Engineer: The target is ribosomal RNA small subunit methyltransferase G from unclassified Gammaproteobacteria.

Target sequence: MLRKKQVDAYIKEILKYNSVHNLIKRSSKEHIYKDDILDTLLFLHHFKAAKNILDIGTGAGIPGIVLAIHLPETQITLAEKNQKKAYFLEKTIKKLNISNASVFNESINKQTQLKSFSHITARALSEIEKIINMSSHLLKKNGEYLLFKGKKEIVEKEIARIKKYKTEIFKSDQTDKQRHLVRIRINTQ

Starting binder: NLEDELKDVRNAVENIADFFGGDDGEFSKEDRKIFEIFKKALEKREERLEEEIEEERRRRRRR

Every structure and binding effect here is a computational prediction, with no experimental measurement behind it.

How would binding shift if the binder took on I to M at position 16 and F to W at 19?

Analyst: It would probably weaken sharply. In the starting binder's first helix, I16 touches target L42, and F19 nestles among target K4, V7, Y33, L38, L41 and H70. The variant has no reliable docking. Tryptophan may be too bulky for that pocket, but either change could be responsible.

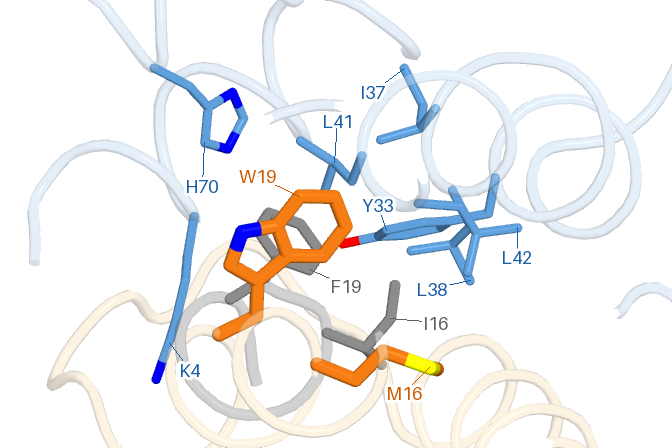
I to M at 16 and F to W at 19, overlaid on the earlier pose near target Y33, L38, L41 and L42, with old side chains gray, new ones orange and target residues blue. The close-ups each come from a single predicted structure, whose polar contacts are dashed; some don't hold up in repeat predictions, and the text doesn't count them.

Engineer: Is complex formation favoured or disfavoured by R to I at 45?

Analyst: Disfavoured, in the prediction. From the second helix, R45 hydrogen-bonds to the target's K171 backbone and forms a salt bridge with its D173. Isoleucine can do neither and merely rests against D173, which probably explains the loss.

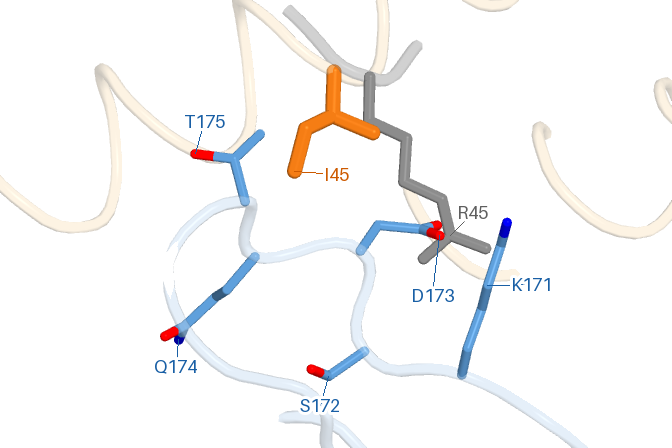
R to I at 45, beside target K171 and D173.

Engineer: Does D to Q at 8, with G to Y at 21, weaken binding?

Analyst: Yes, it is predicted to. Q8 keeps aspartate's hydrogen bonds to target H45 and H46, adding one to the target's L42 backbone and contact with its F43. Position 21 stays off the interface. Elsewhere, binder F20 loses target L38 and binder R45 loses its backbone bond, which may outweigh those gains.

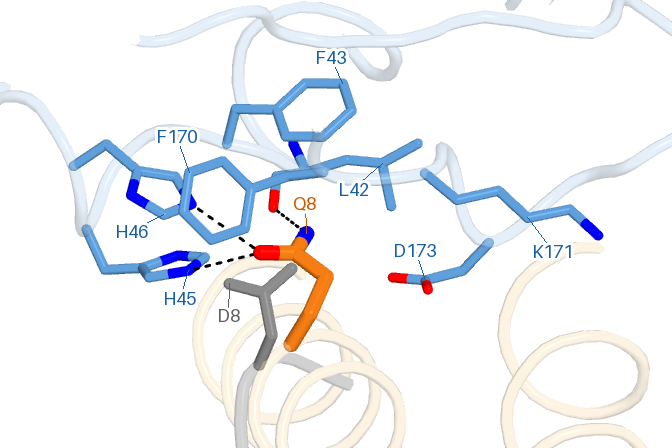
D to Q at 8, near target L42, F43, H45 and H46.

Engineer: Is binding enhanced by E to F at 26, I to V at 34 and R to Y at 45?

Analyst: No, predicted binding is greatly diminished, with no dependable pose. In the starting binder, loop residue E26 grazes target M1, and I34 lies against target E30 and Y33. Losing R45 again may contribute, but this step cannot separate the changes.

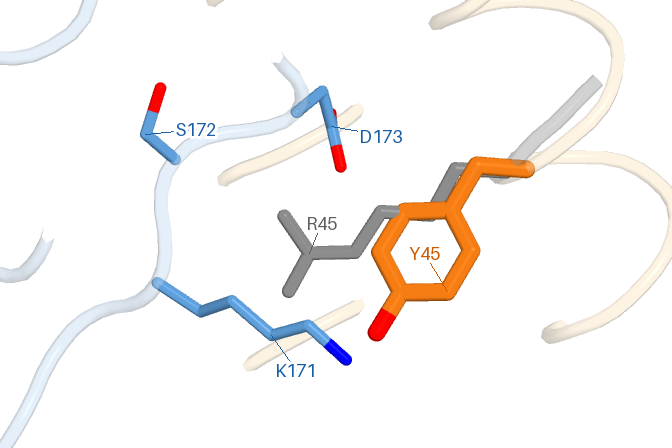
R to Y at 45, overlaid on the earlier pose near target K171 and D173.

Engineer: Keep, cut or indifferent: G to Y at 21, D to Y at 31 and I to Y at 34?

Analyst: Cut; modelled binding is far worse and the placement uncertain. Replacing D31 removes a negative charge close to the target's D8, which sounds useful, but large rings at 31 and 34 might crowd the second helix against the target. No single change can be blamed.

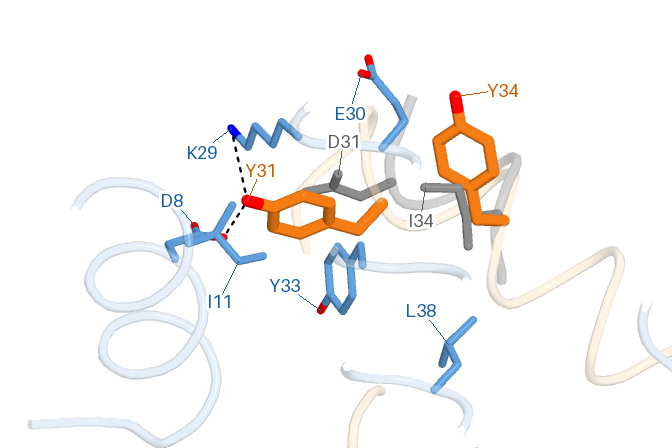
D to Y at 31 and I to Y at 34, near target D8, K29, E30 and Y33.

Engineer: Does A to G at 12, with E to D at 26, hurt or help?

Analyst: Neither, as computed. Glycine only brushes target L42, where alanine sat against it, and D26 grazes target K4 instead of M1. Nearby contacts shuffle without net benefit, so the starting design remains the current lead.

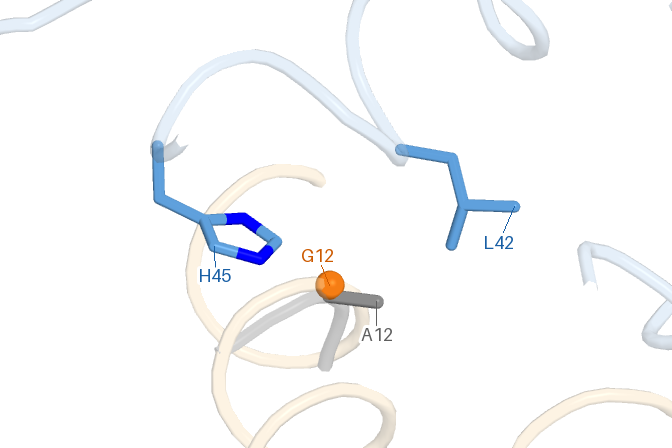
A to G at 12, beside target L42 and H45.

Engineer: How would binding shift with N to Q at 15 and F to L at 27?

Analyst: It would likely weaken greatly, and no convincing pose emerges. N15 hydrogen-bonds to target H45 and the target's L41 backbone, while loop residue F27 has no stable contact. Glutamine's extra carbon may misplace the amide, though the loop change is a confounder.

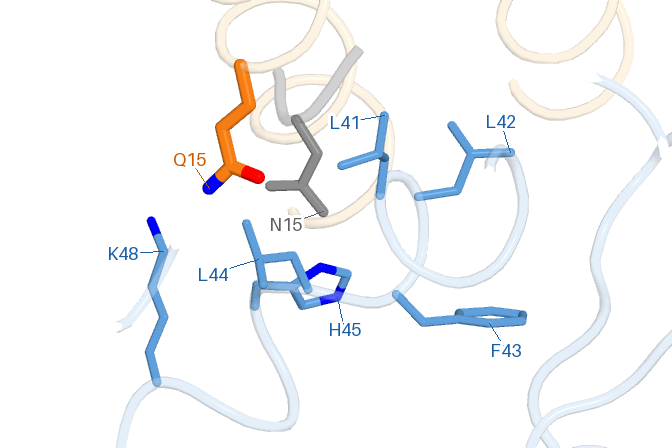
N to Q at 15, near target L41, L42 and H45.

Engineer: Is the complex favoured by D to R at 4 and N to A at 11?

Analyst: Favoured, the prediction says, and this becomes the current lead. D4 had no lasting contact, whereas R4 reaches a target strand, forming a salt bridge with E168, hydrogen-bonding to the I169 backbone and lying against F170. A11 touches target H45 as asparagine did. The long, positive arginine is the likelier contributor, though it is never tried alone.

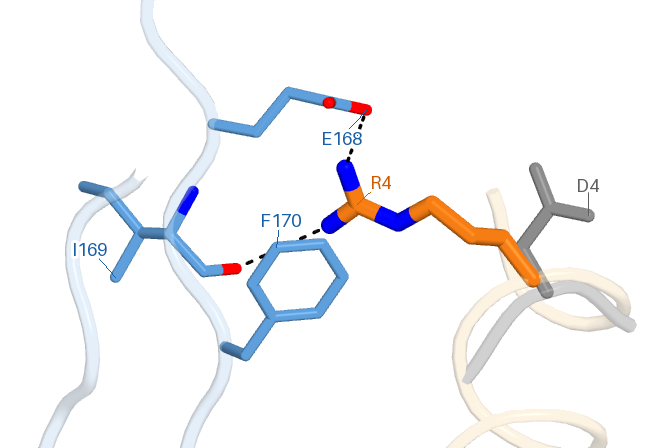
D to R at 4, beside target E168, I169 and F170.

Engineer: Does A to V at 41 weaken binding?

Analyst: No, predicted binding looks unaffected. Both side chains touch target Q174 from the second helix, and the extra bulk finds no new partner. Alanine stays.

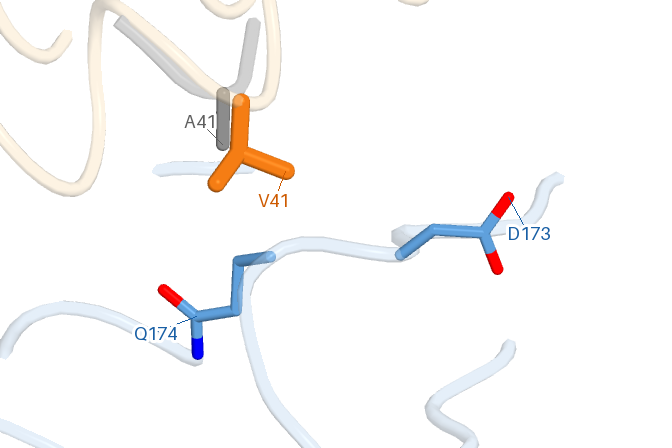
A to V at 41, near target D173 and Q174.

Engineer: Is binding enhanced by N to L at 15, I to M at 34 and A to M at 41?

Analyst: No, it is expected to fall steeply, with no trustworthy docking. Leucine cannot make N15's hydrogen bonds, a plausible cause. But the methionines also alter residues that touch target Y33 and Q174, so the blame is uncertain.

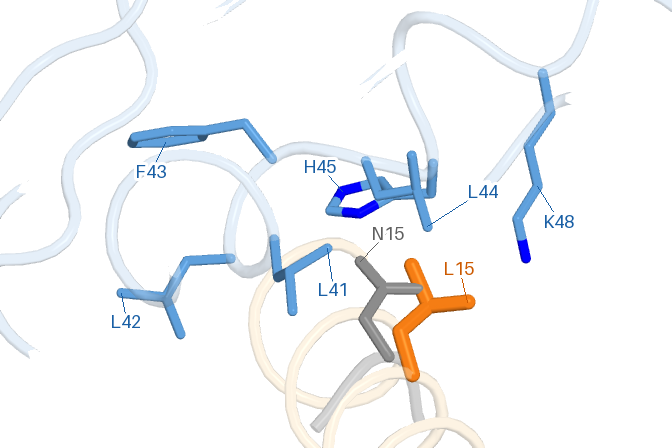
N to L at 15, overlaid on the earlier pose near target L41, L42 and H45.

Engineer: What is your call on E to P at 26?

Analyst: Cut; computed binding worsens drastically and the pose becomes unreliable. E26 has no steady partner in the current lead, so contacts don't explain it. Proline restricts the backbone and may distort the loop between the helices.

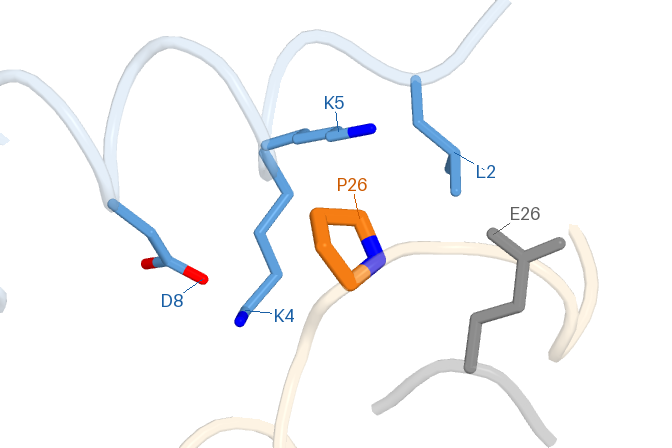
E to P at 26, overlaid on the earlier pose near target K4, K5 and D8.

Engineer: Does F to V at 19 hurt or help?

Analyst: It hurts badly in the model, leaving no credible placement. Valine is probably too short to fill the pocket around target Y33, L38 and L41. Together with the tryptophan variant, this suggests that shape matters here as well as hydrophobicity.

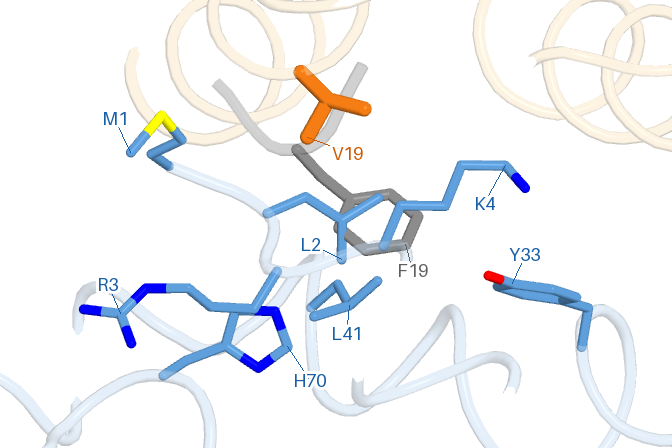
F to V at 19, near target K4, Y33, L41 and H70.

Engineer: What would N to F at 15 do to binding?

Analyst: It would probably weaken it severely; the docking is again uncertain. This step isolates position 15, where a ring cannot replace the bonds to target H45 and the L41 backbone. Since the glutamine and leucine variants also fare poorly, the site seems to need both polarity and a short reach.

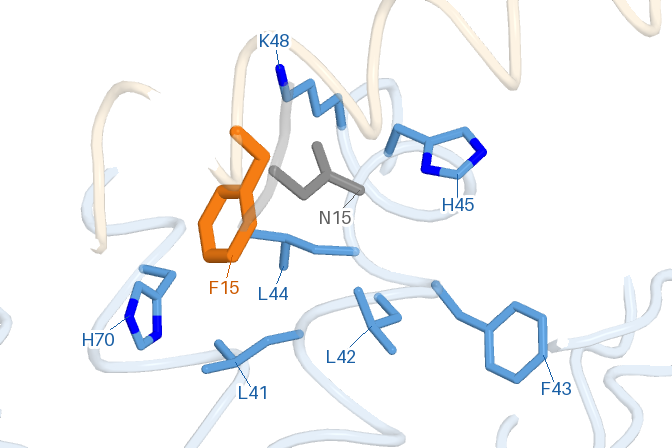
N to F at 15, near target L41, L42 and H45.

Engineer: Does A to H at 41 favour or disfavour the complex?

Analyst: Neither; predicted formation is about the same. Histidine keeps the contact with target Q174 and adds a hydrogen bond to its backbone, perhaps one that merely replaces a bond to water. The current lead keeps alanine.

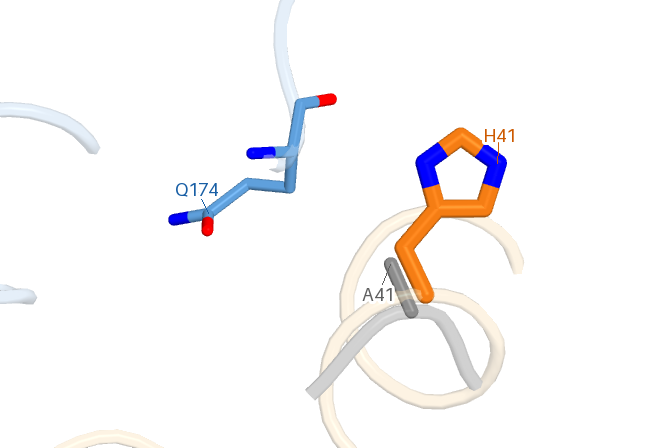
A to H at 41, beside target Q174.

Engineer: Does E to Y at 5, with R to K at 45, weaken binding?

Analyst: Yes, according to the prediction. Unlike E5, Y5 reaches the target, touching K171 and hydrogen-bonding to D173. K45 forms a salt bridge with target D173 but loses arginine's bond to the K171 backbone. That bond also disappears with isoleucine, so charge alone may not suffice, though tyrosine's part is unresolved.

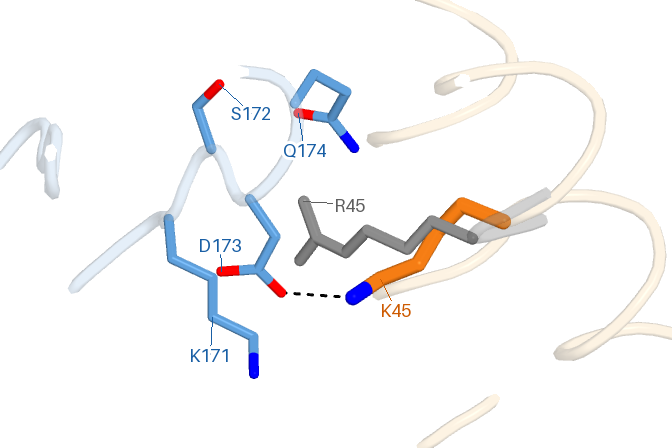
R to K at 45, near target K171 and D173.

Engineer: Is binding enhanced by A to Q at 12?

Analyst: Yes, predicted binding is enhanced, making this the current lead. Q12 keeps the contact with target L42 and extends its amide to the target's K171 backbone. Binder N15 also gains a hydrogen bond to the target's L42 backbone. Glutamine seems to supply reach and polarity that alanine and glycine lack.

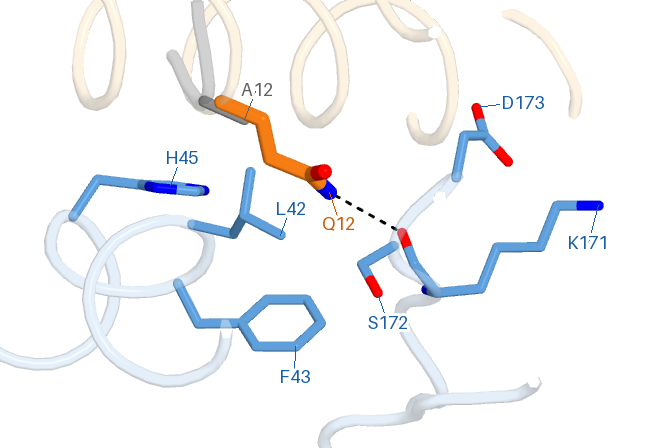
A to Q at 12, near target L42 and K171.

Engineer: Keep, cut or indifferent: F to L at 27, I to E at 37 and F to Y at 38?

Analyst: Keep; modelled binding improves, and all three join the current lead. E37 forms a salt bridge with target K34, where isoleucine had no steady partner. Y38 retains target K34, L38 and Q174 but loses L42. L27 touches target K4, as F27 does by this stage. Binder E5 and D31 also gain salt bridges to target K171 and K29, respectively. Charge pairing may explain the gain, but no change is isolated. Leucine's acceptance here points toward glutamine at 15 as the trouble in their earlier pairing.

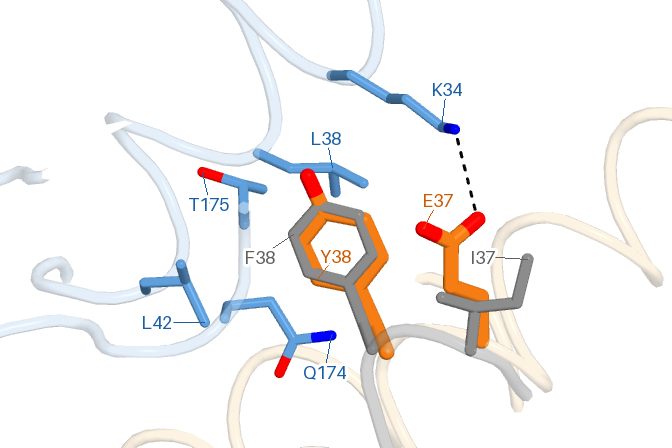
I to E at 37 and F to Y at 38, near target K34, L38 and Q174.

Engineer: Which design is best overall?

Analyst: This latest lead, carrying R4, A11, Q12, L27, E37 and Y38. It is predicted to bind far better than the start, with a confidently modelled interface.

Final binder: NLERELKDVRAQVENIADFFGGDDGELSKEDRKIFEEYKKALEKREERLEEEIEEERRRRRRR

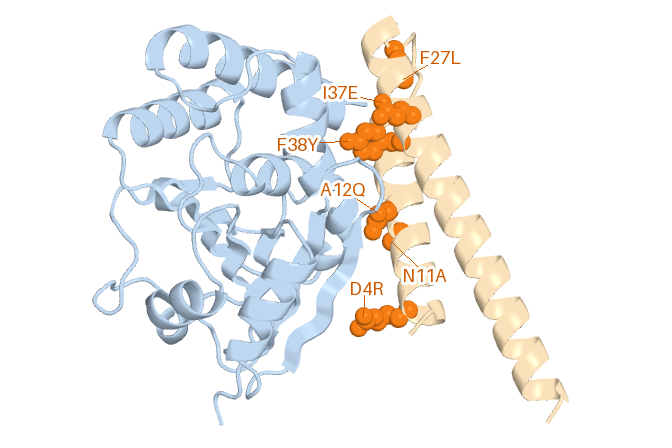
The whole final complex, with the target pale blue, the binder pale orange and side chains that differ from the start as orange spheres.

Engineer: What does this target want from a binder?

Analyst: The predictions favour a hydrophobic centre, with binder F19 in the pocket by target Y33, L38 and L41, supported by I16, F20, I34 and an aromatic at 38. Around it, they favour polar groups that reach the target's backbone: a short amide at 15 for L41 and L42, and glutamine at 12 and arginine at 45 for K171. Binder D8 bonds to target H45 and H46. Complementary charges, R4 facing target E168 and E37 facing target K34, appear helpful, though each arrives with other changes.

Position 41 tolerates valine or histidine without benefit. The predictions argue against resizing F19, replacing N15 or R45, and putting proline at loop position 26.